# Nanobody variants against human ENPP4

Target, human ENPP4: LPPKLLLVSFDGFRADYLKNYEFPHLQNFIKEGVLVEHVKNVFITKTFPNHYSIVTGLYEESHGIVANSMYDAVTKKHFSDSNDKDPFWWNEAVPIWVTNQLQENRSSAAAMWPGTDVPIHDTISSYFMNYNSSVSFEERLNNITMWLNNSNPPVTFATLYWEEPDASGHKYGPEDKENMSRVLKKIDDLIGDLVQRLKMLGLWENLNVIITSDHGMTQCSQDRLINLDSCIDHSYYTLIDLSPVAAILPKINRTEVYNKLKNCSPHMNVYLKEDIPNRFYYQHNDRIQPIILVADEGWTIVLNESSQKLGDHGYDNSLPSMHPFLAAHGPAFHKGYKHSTINIVDIYPMMCHILGLKPHPNNGTFGHTKCLLVDQWCI

Starting nanobody, numbered sequentially rather than by an antibody scheme: EVQLVESGGGLVQPGGSLRLSCAASGFTFDDYAMSWVRQAPGKGLEWVADIRQSGSEKYYVDSVKGRFTISRDNAKKSLYLQMNSLRAEDTAVYYCARESWQPELGSSFDHRGQGTLVTVSS

The predicted pose of the binder on its target:
Amino acid sequence: LPPKLLLVSFDGFRADYLKNYEFPHLQNFIKEGVLVEHVKNVFITKTFPNHYSIVTGLYEESHGIVANSMYDAVTKKHFSDSNDKDPFWWNEAVPIWVTNQLQENRSSAAAMWPGTDVPIHDTISSYFMNYNSSVSFEERLNNITMWLNNSNPPVTFATLYWEEPDASGHKYGPEDKENMSRVLKKIDDLIGDLVQRLKMLGLWENLNVIITSDHGMTQCSQDRLINLDSCIDHSYYTLIDLSPVAAILPKINRTEVYNKLKNCSPHMNVYLKEDIPNRFYYQHNDRIQPIILVADEGWTIVLNESSQKLGDHGYDNSLPSMHPFLAAHGPAFHKGYKHSTINIVDIYPMMCHILGLKPHPNNGTFGHTKCLLVDQWCI
Amino acid sequence: EVQLVESGGGLVQPGGSLRLSCAASGFTFDDYAMSWVRQAPGKGLEWVADIRQSGSEKYYVDSVKGRFTISRDNAKKSLYLQMNSLRAEDTAVYYCARESWQPELGSSFDHRGQGTLVTVSS
């Protein structure tokens, strides 16, 4: 009886892959639902921050997951993908699965979505998987559908995360047509499997499904490196994060470190924290370091003369290459409707509306997404 | 403990062929995507090919497409690289590598063997 929502992320799915490659299964999904062609994500355009922005509706400075690698100067704590389970990092916001399962007669389920294996505000997803990249999409899907079908209280909000095409985009680069075509075909097959499984289990007609992503991917090259060691000695700073947005904690006077870096490369912008452009909404959190370096699209900041990556993300969120898409299907959504652009923070209030939840204060605008919904007047 | 042992390298003339092998132990081989990476003299590591867990999905760097074939035998815990139509620029130490995924780095290699040298010279 209560509305149900499944939120799916394919990491690193650049919006224009939809136009440049064939997706028969995803296109069928879109044809019977809605498409948002571009989702403007949050800066920095990295995985952990943007997945948390989707589920909180907040800019990174407000939810506190400001990068994939962070340092908190007050507590002296370090965050990384190997040290990401401390609730301290996640507690500056309340993600939608916590709000959902605190409602009477509701639970939440998660298959690998960032943060869902952490107790946030002393609450962990009712059903979850500990993160393990070796677990197949099929097993993640089996668990999610089992929980949607067989849980008491019922699972009304579920998340599903898959690492592709991000992993392959880093390795091959988005411009490798042959390799990326094979990767994206496999992803389309997985979407087909998802829809077929939901139909076979009798879930399809009454489940709202959102398929989206956190960011895109841009091409990198060994010819586009910024060697930080050639500009400044390691002894003058602590490196919290490296590329394409370096987070610099000075060990000496901040102005002195800034002056050593400001002319390092014409392909990198150097910002004192207070000078970070307002349009990034990336300033008002203690986890944002006193100096950040922002590489131009396709440039890689390195400490030595090499990099293994052929693709990367994290760049300026105004870049179309950093933008994902959003597609949705289900009883809450129109059929055959296409929308050009929303902000990634807009997804949260839309999901709260679909689920009948009171949103926490956030940066999203419900009006940006109301044309996707059958219960709203778009005019 | 994870062990990866490469073999099959050697000296070959341009246009020739070699088959590299990698014996894996100390982990559940079937659970991991595997790669061949190479390092030419004086250069950094270059990814060459990878193969997903089942062996059905194979990916190659542009410079070797049509010439190299990656394969795996999950029952024998072995990874292979068939190298045909070899060129001087293929000269490198070839490493068998186990892949892992990390959010910051994407796909990366958490273990590799000691390598096997391939020299393509007339």

None of these nanobodies has been made or assayed, and all structures and binding effects are computed predictions.

## CDR3 near target E163 and A167

Trial 1 makes the mutation W101L in the binder's CDR3, which is computed to be strongly unfavorable. W101 rests against target Y131, Y161, E163 and A167, whereas the leucine variant cannot be placed reliably on the target. A smaller aliphatic side chain may fill this site too poorly to anchor the loop. The starting design remains the reference, the best design so far, on which each trial is built and against which it is judged.

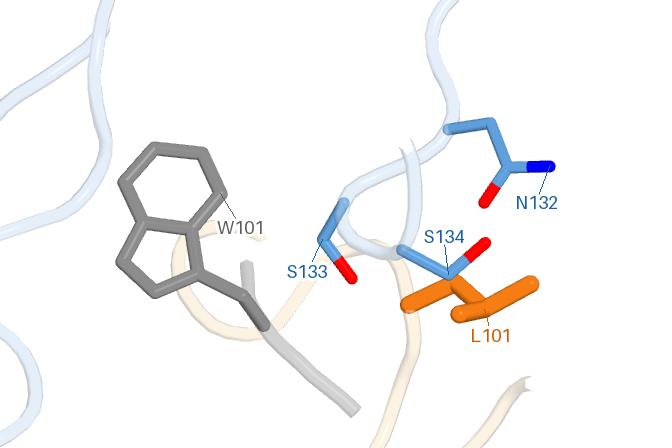
W101L near target N132, S133 and S134, with the old binder overlaid on the new pose (old side chain gray, new side chain orange, target residues blue). In every panel, a dashed line is a polar contact in that particular model; the text follows the consensus of the predictions, so the two can differ.

Trial 2 makes W101Y, and the variant is expected to be a much stronger binder. Y101 gives up target Y131 and Y161 but keeps E163 and A167, lies against D166, and forms hydrogen bonds to D11 and D166 and, through its backbone, to S133. Binder P103 also gains target Y131, and binder E104 gains target F48. Tyrosine probably suits this acidic site because it retains a ring while offering a hydroxyl to the carboxylates. This variant becomes the reference.

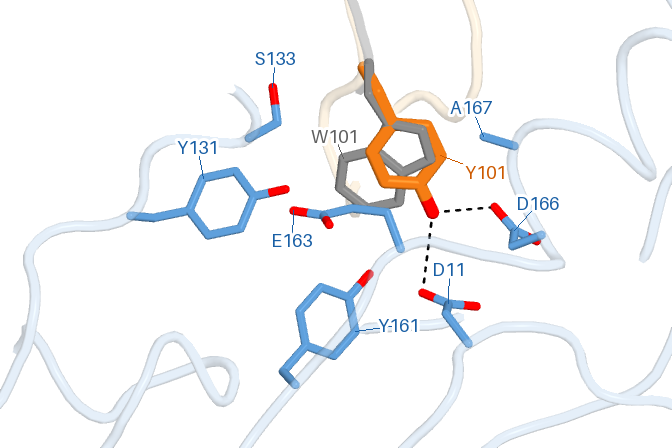
W101Y among target D11, S133, E163, D166 and A167.

## CDR2 along the target helices and the tip of CDR3

In trial 3, Y59W in CDR2 is computed to be highly unfavorable and is not kept. Y59 nestles among target Y172, N179, R182 and V183, all in helices, but the tryptophan variant has no dependable predicted placement. The larger indole may not fit this surface.

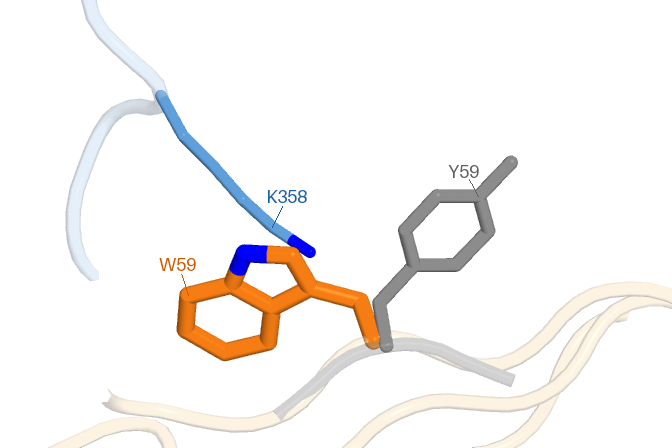
Y59W near target K358, with the old binder overlaid on the new pose.

Trial 4 combines Y59V, Q102W and E104S, which together are computed to be neutral. The nanobody adopts a different pose, in which V59 only grazes target K171 and Y172. Whereas Q102 has no stable partner, W102 lies against target F48, S82, P114, Y131 and Y161 and hydrogen-bonds with S82. Binder position 104 leaves target F48, N68 and D81 for hydrogen bonds to D11, Y161 and T47. Gains in CDR3 may offset the loss of the Y59 ring, although the effects cannot be separated. The reference is unchanged.

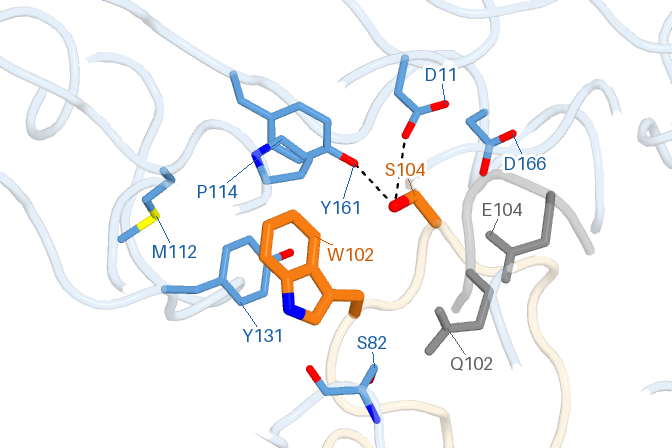
E104S and Q102W near target D11, S82, P114, Y131 and Y161, with the old binder overlaid on the new pose.

With D50E, E104R and L105Q, the trial 5 variant is expected to be a much weaker binder. E50 preserves the salt bridge to target K171 and the hydrogen bond to Y172. R104 replaces a like-charge approach to target D81 with a salt bridge, and binder position 105 remains peripheral. Binder Y59 loses target V183 and binder Y101 no longer rests on target D166, but the contacts do not readily explain so large a penalty. None of these mutations is carried forward.

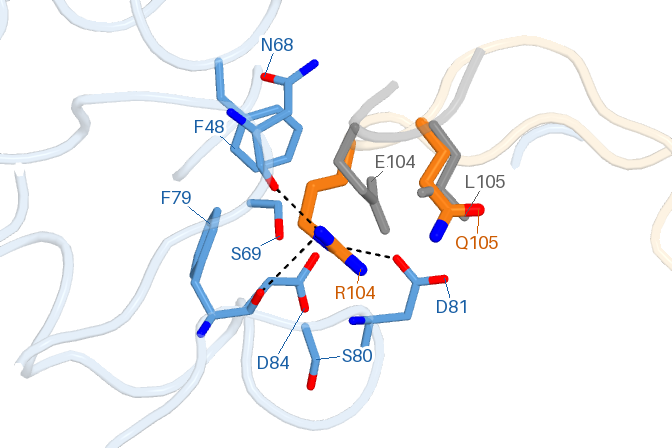
E104R and L105Q beside target F48, N68, F79, S80 and D81.

Trial 6 introduces R52M, P103I and E104Y, and the result is expected to bind about as well as the reference. M52 forfeits the arginine's salt bridge to target E164 and its hydrogen bonds to S168 and Y172, but also removes a positive charge near K171. I103 adds target T47 and Y161, while Y104 hydrogen-bonds to target D81, which the glutamate presumably repels. Losses and gains may cancel, and the reference stands.

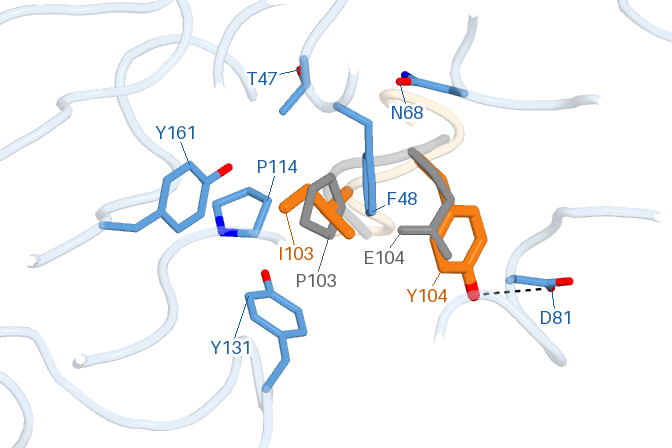
E104Y and P103I beside target T47, F48, D81, Y131 and Y161.

In trial 7, the set R52W, Q102N, E104Q and L105T is computed to be favorable. W52 loses the salt bridge to target E164, keeps a hydrogen bond to Y172 and leans on K186. Q104 hydrogen-bonds to the backbone of target N68, S80 and D81, the T105 backbone bonds to target K309, and N102 just brushes target D81. Relief of like-charge pairs may help, but trial 6 removes the same charges without net gain, so no single mutation can be credited. All four enter the reference.

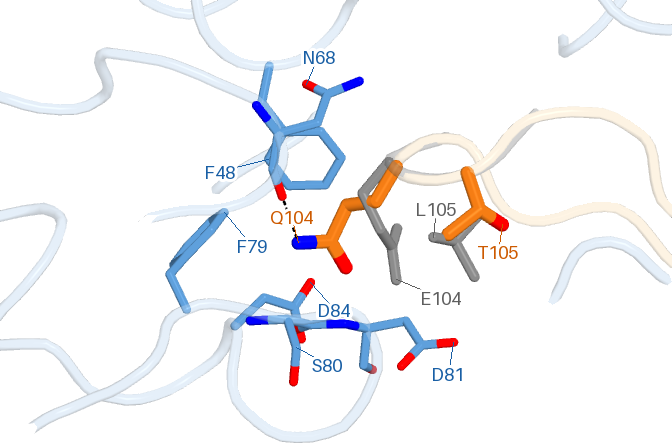
E104Q and L105T beside target F48, N68, S80, D81 and D84.

## The CDR3 flank and the CDR2 surface

Trial 8 makes F109H, which is computed to be unfavorable. F109 lies against target Q308, and the histidine exchanges this packing for a hydrogen bond to the same residue. A larger, less polar ring may be worth more here than a bond that competes with water. The reference keeps F109.

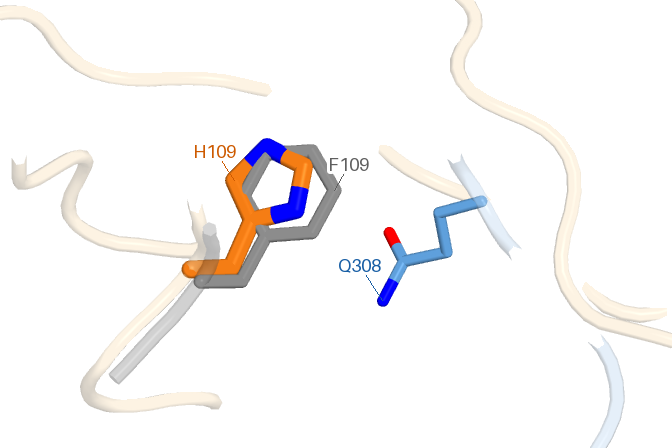
F109H next to target Q308.

Trial 9 joins E57M with the reversions N102Q and T105L, giving what is expected to be a far weaker binder. The salt bridge from E57 to target K186 disappears and the pose changes, placing M57 against target Q27, I30 and K31. Neither Q102 nor L105 finds a lasting partner. Loss of the charge pair plausibly contributes, although its effect is not isolated. The variant is set aside.

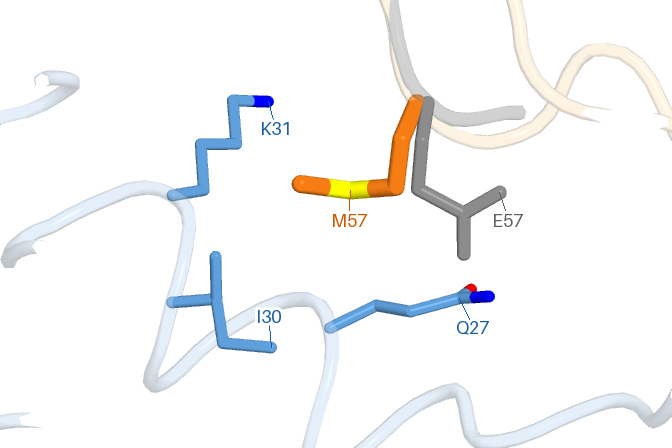
E57M near target Q27, I30 and K31, with the old binder overlaid on the new pose.

Trial 10 pairs S107F with F109Y, and this variant is expected to be a stronger binder. S107 contacts target K171 and hydrogen-bonds to the A167 backbone, whereas F107 gives up that bond and covers both H170 and K171. Y109 maintains the packing against target Q308. Broader coverage of the helix is a plausible cause, but a contribution from Y109 cannot be excluded. Both mutations join the reference.

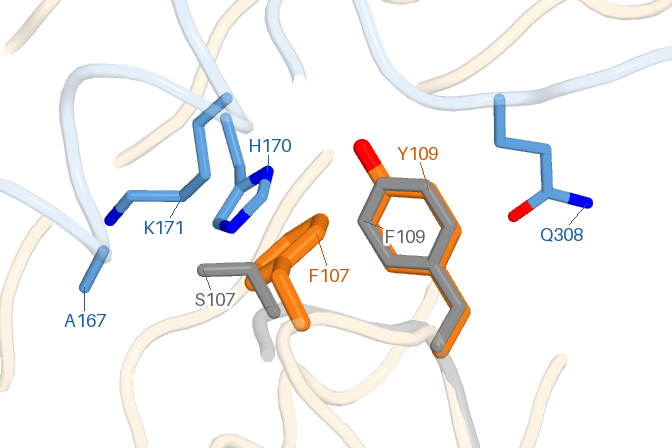
S107F and F109Y beside target A167, H170, K171 and Q308.

Y59D, in trial 11, is computed to be strongly unfavorable. The aspartate still touches target Y172 and hydrogen-bonds to N179, but it loses R182 and V183 and brings a negative charge close to D176. Binder W47 also loses target Y172, and binder E57 loses a salt bridge to target R182. Repulsion probably compounds the loss of ring packing, and the reference retains Y59.

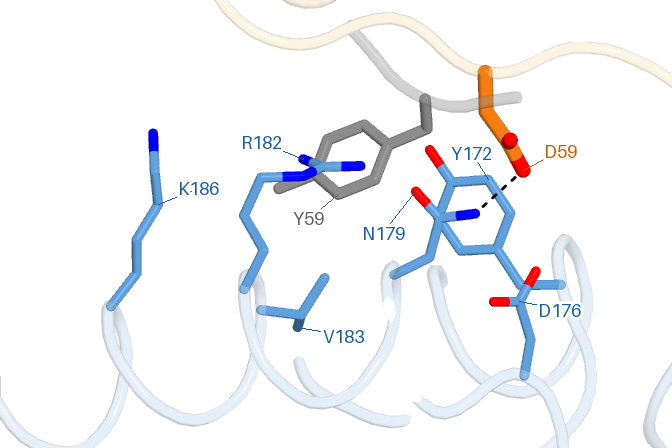
Y59D among target Y172, D176, N179, R182 and V183.

## The pocket around target F48, Y131 and Y161

Trial 12 makes P103Y, which is computed to be about neutral. Like the proline, Y103 contacts target F48, Y131 and Y161, and it adds packing with P114, a hydrogen bond to K85 and a bond from its backbone to Y131. Binder Q104 loses its bond to the backbone of target S80. The contacts do not explain why the additions bring no benefit, and the reference is unchanged.

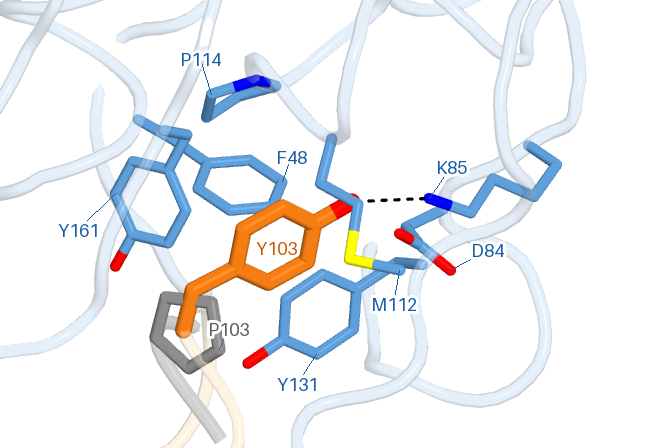
P103Y among target F48, K85, P114, Y131 and Y161.

With P103M, the trial 13 variant is expected to be a comparable binder to the reference. Methionine keeps the proline's aromatic neighbors and reaches target P114, while binder Q104 loses its bond to target S80 and binder T105 parts from target D81. The cost of ordering a flexible side chain may cancel the added packing. The mutation is not kept.

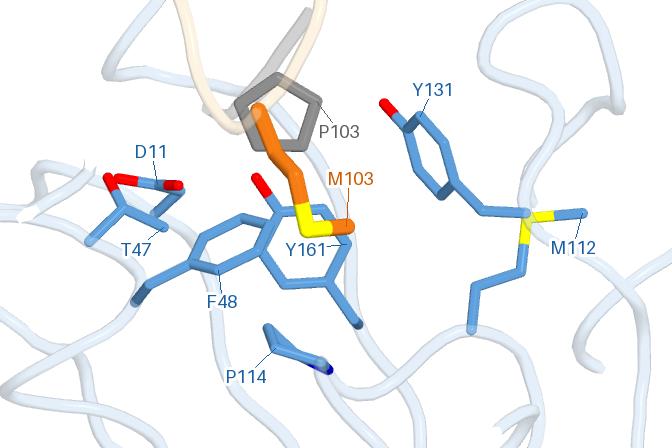
P103M among target F48, P114, Y131 and Y161.

Trial 14 makes P103W, which is computed to be favorable. The indole keeps target F48, Y131 and Y161 and extends to M112, W113 and P114, while the W103 backbone bonds to target Y131. Binder Q104 again loses its bond to target S80. Neither tyrosine nor methionine packs against target M112 or W113, so fuller occupation of this hydrophobic pocket probably accounts for the gain. W103 enters the reference.

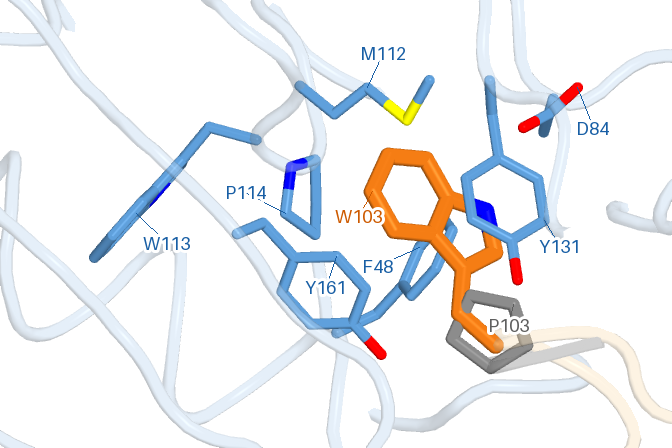
P103W among target F48, M112, W113, P114, Y131 and Y161.

## CDR2 near target R182 and K186

In trial 15, E57D with N102M yields what is expected to be a weaker binder. E57 forms salt bridges with target R182 and K186, but the shorter aspartate reaches only K186. M102 settles against target D81, which N102 only skims. Among other shifts in CDR3, the W103 backbone switches its hydrogen bond from target Y131 to N68. Either mutation could be responsible, and neither is retained.

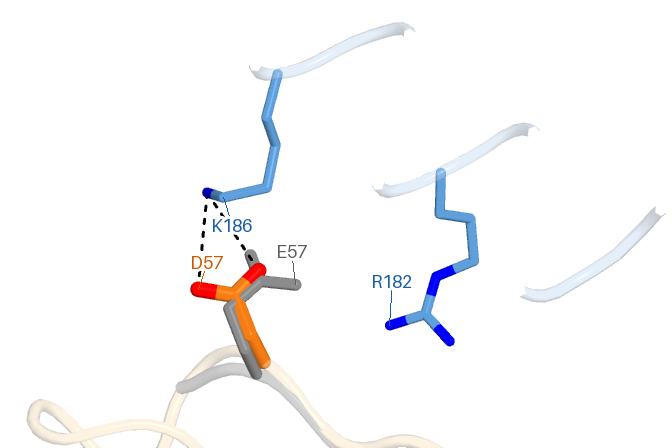
E57D beside target R182 and K186.

Trial 16 makes Y59A, which is computed to be unfavorable. Alanine keeps target Y172 but no longer reaches N179, R182 or V183. Nearby, binder W52 loses its hydrogen bond to target Y172, and binder E57 its salt bridge to target R182. The tyrosine ring thus appears to support its neighbors as well as fill space, and it stays in the reference.

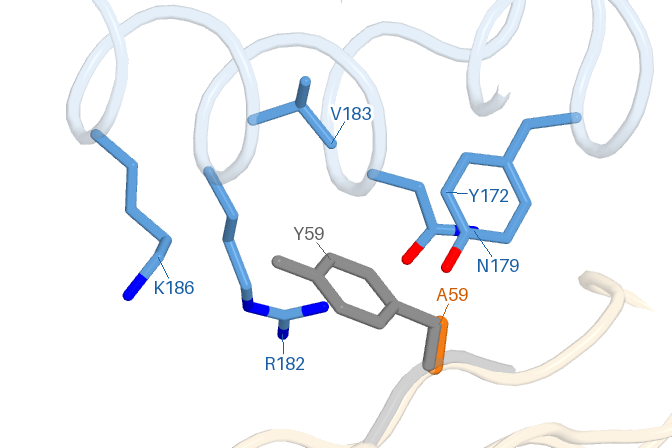
Y59A among target Y172, N179, R182, V183 and K186.

## The interface as a whole

The best design is that of trial 14, which is expected to be a much stronger binder than the start and has a confidently predicted interface. It carries R52W, W101Y, Q102N, P103W, E104Q, L105T, S107F and F109Y.

Its sequence is: EVQLVESGGGLVQPGGSLRLSCAASGFTFDDYAMSWVRQAPGKGLEWVADIWQSGSEKYYVDSVKGRFTISRDNAKKSLYLQMNSLRAEDTAVYYCARESYNWQTGFSYDHRGQGTLVTVSS

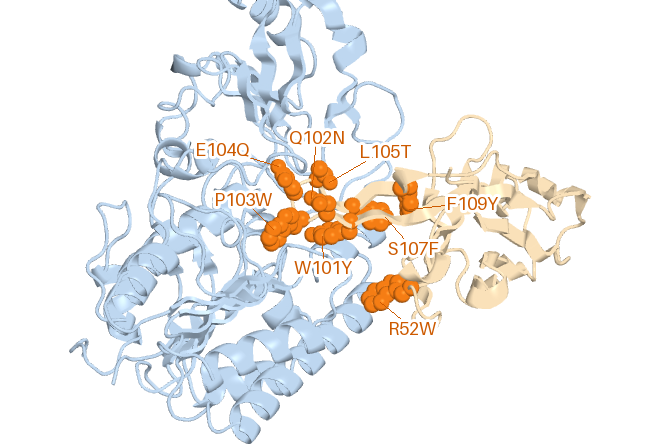
The whole final complex, with the target pale blue, the binder pale orange and side chains that differ from the start as orange spheres.

The predictions favor aromatic side chains matched to their individual sites. Single mutations give the clearest support to tyrosine at binder position 101, whose hydroxyl can bond to target D166, and tryptophan at 103, which fills the pocket lined by target F48, M112, W113, P114, Y131 and Y161. They also support tyrosine at 59, spanning the helical surface at target Y172, N179, R182 and V183.

Complementary charges surround these rings. Binder D50 and E99 pair with target K171, binder E57 with target R182 and K186, and binder K65 with target D176 and E178, although none of these binder residues is varied alone. Grouped mutations are consistent with tryptophan at 52, a neutral glutamine at 104 beside target D81, phenylalanine at 107 over target H170 and K171, and tyrosine at 109 against target Q308.

The predictions disfavor leucine at 101, histidine at 109, and tryptophan, aspartate or alanine at 59, where valine breaks even only alongside other mutations and in another pose. Combinations that alter binder D50 or E57 also fare poorly, even when the charge is conserved. Overall, the modelled interface favors rings that fit each site while leaving the neighboring salt bridges intact.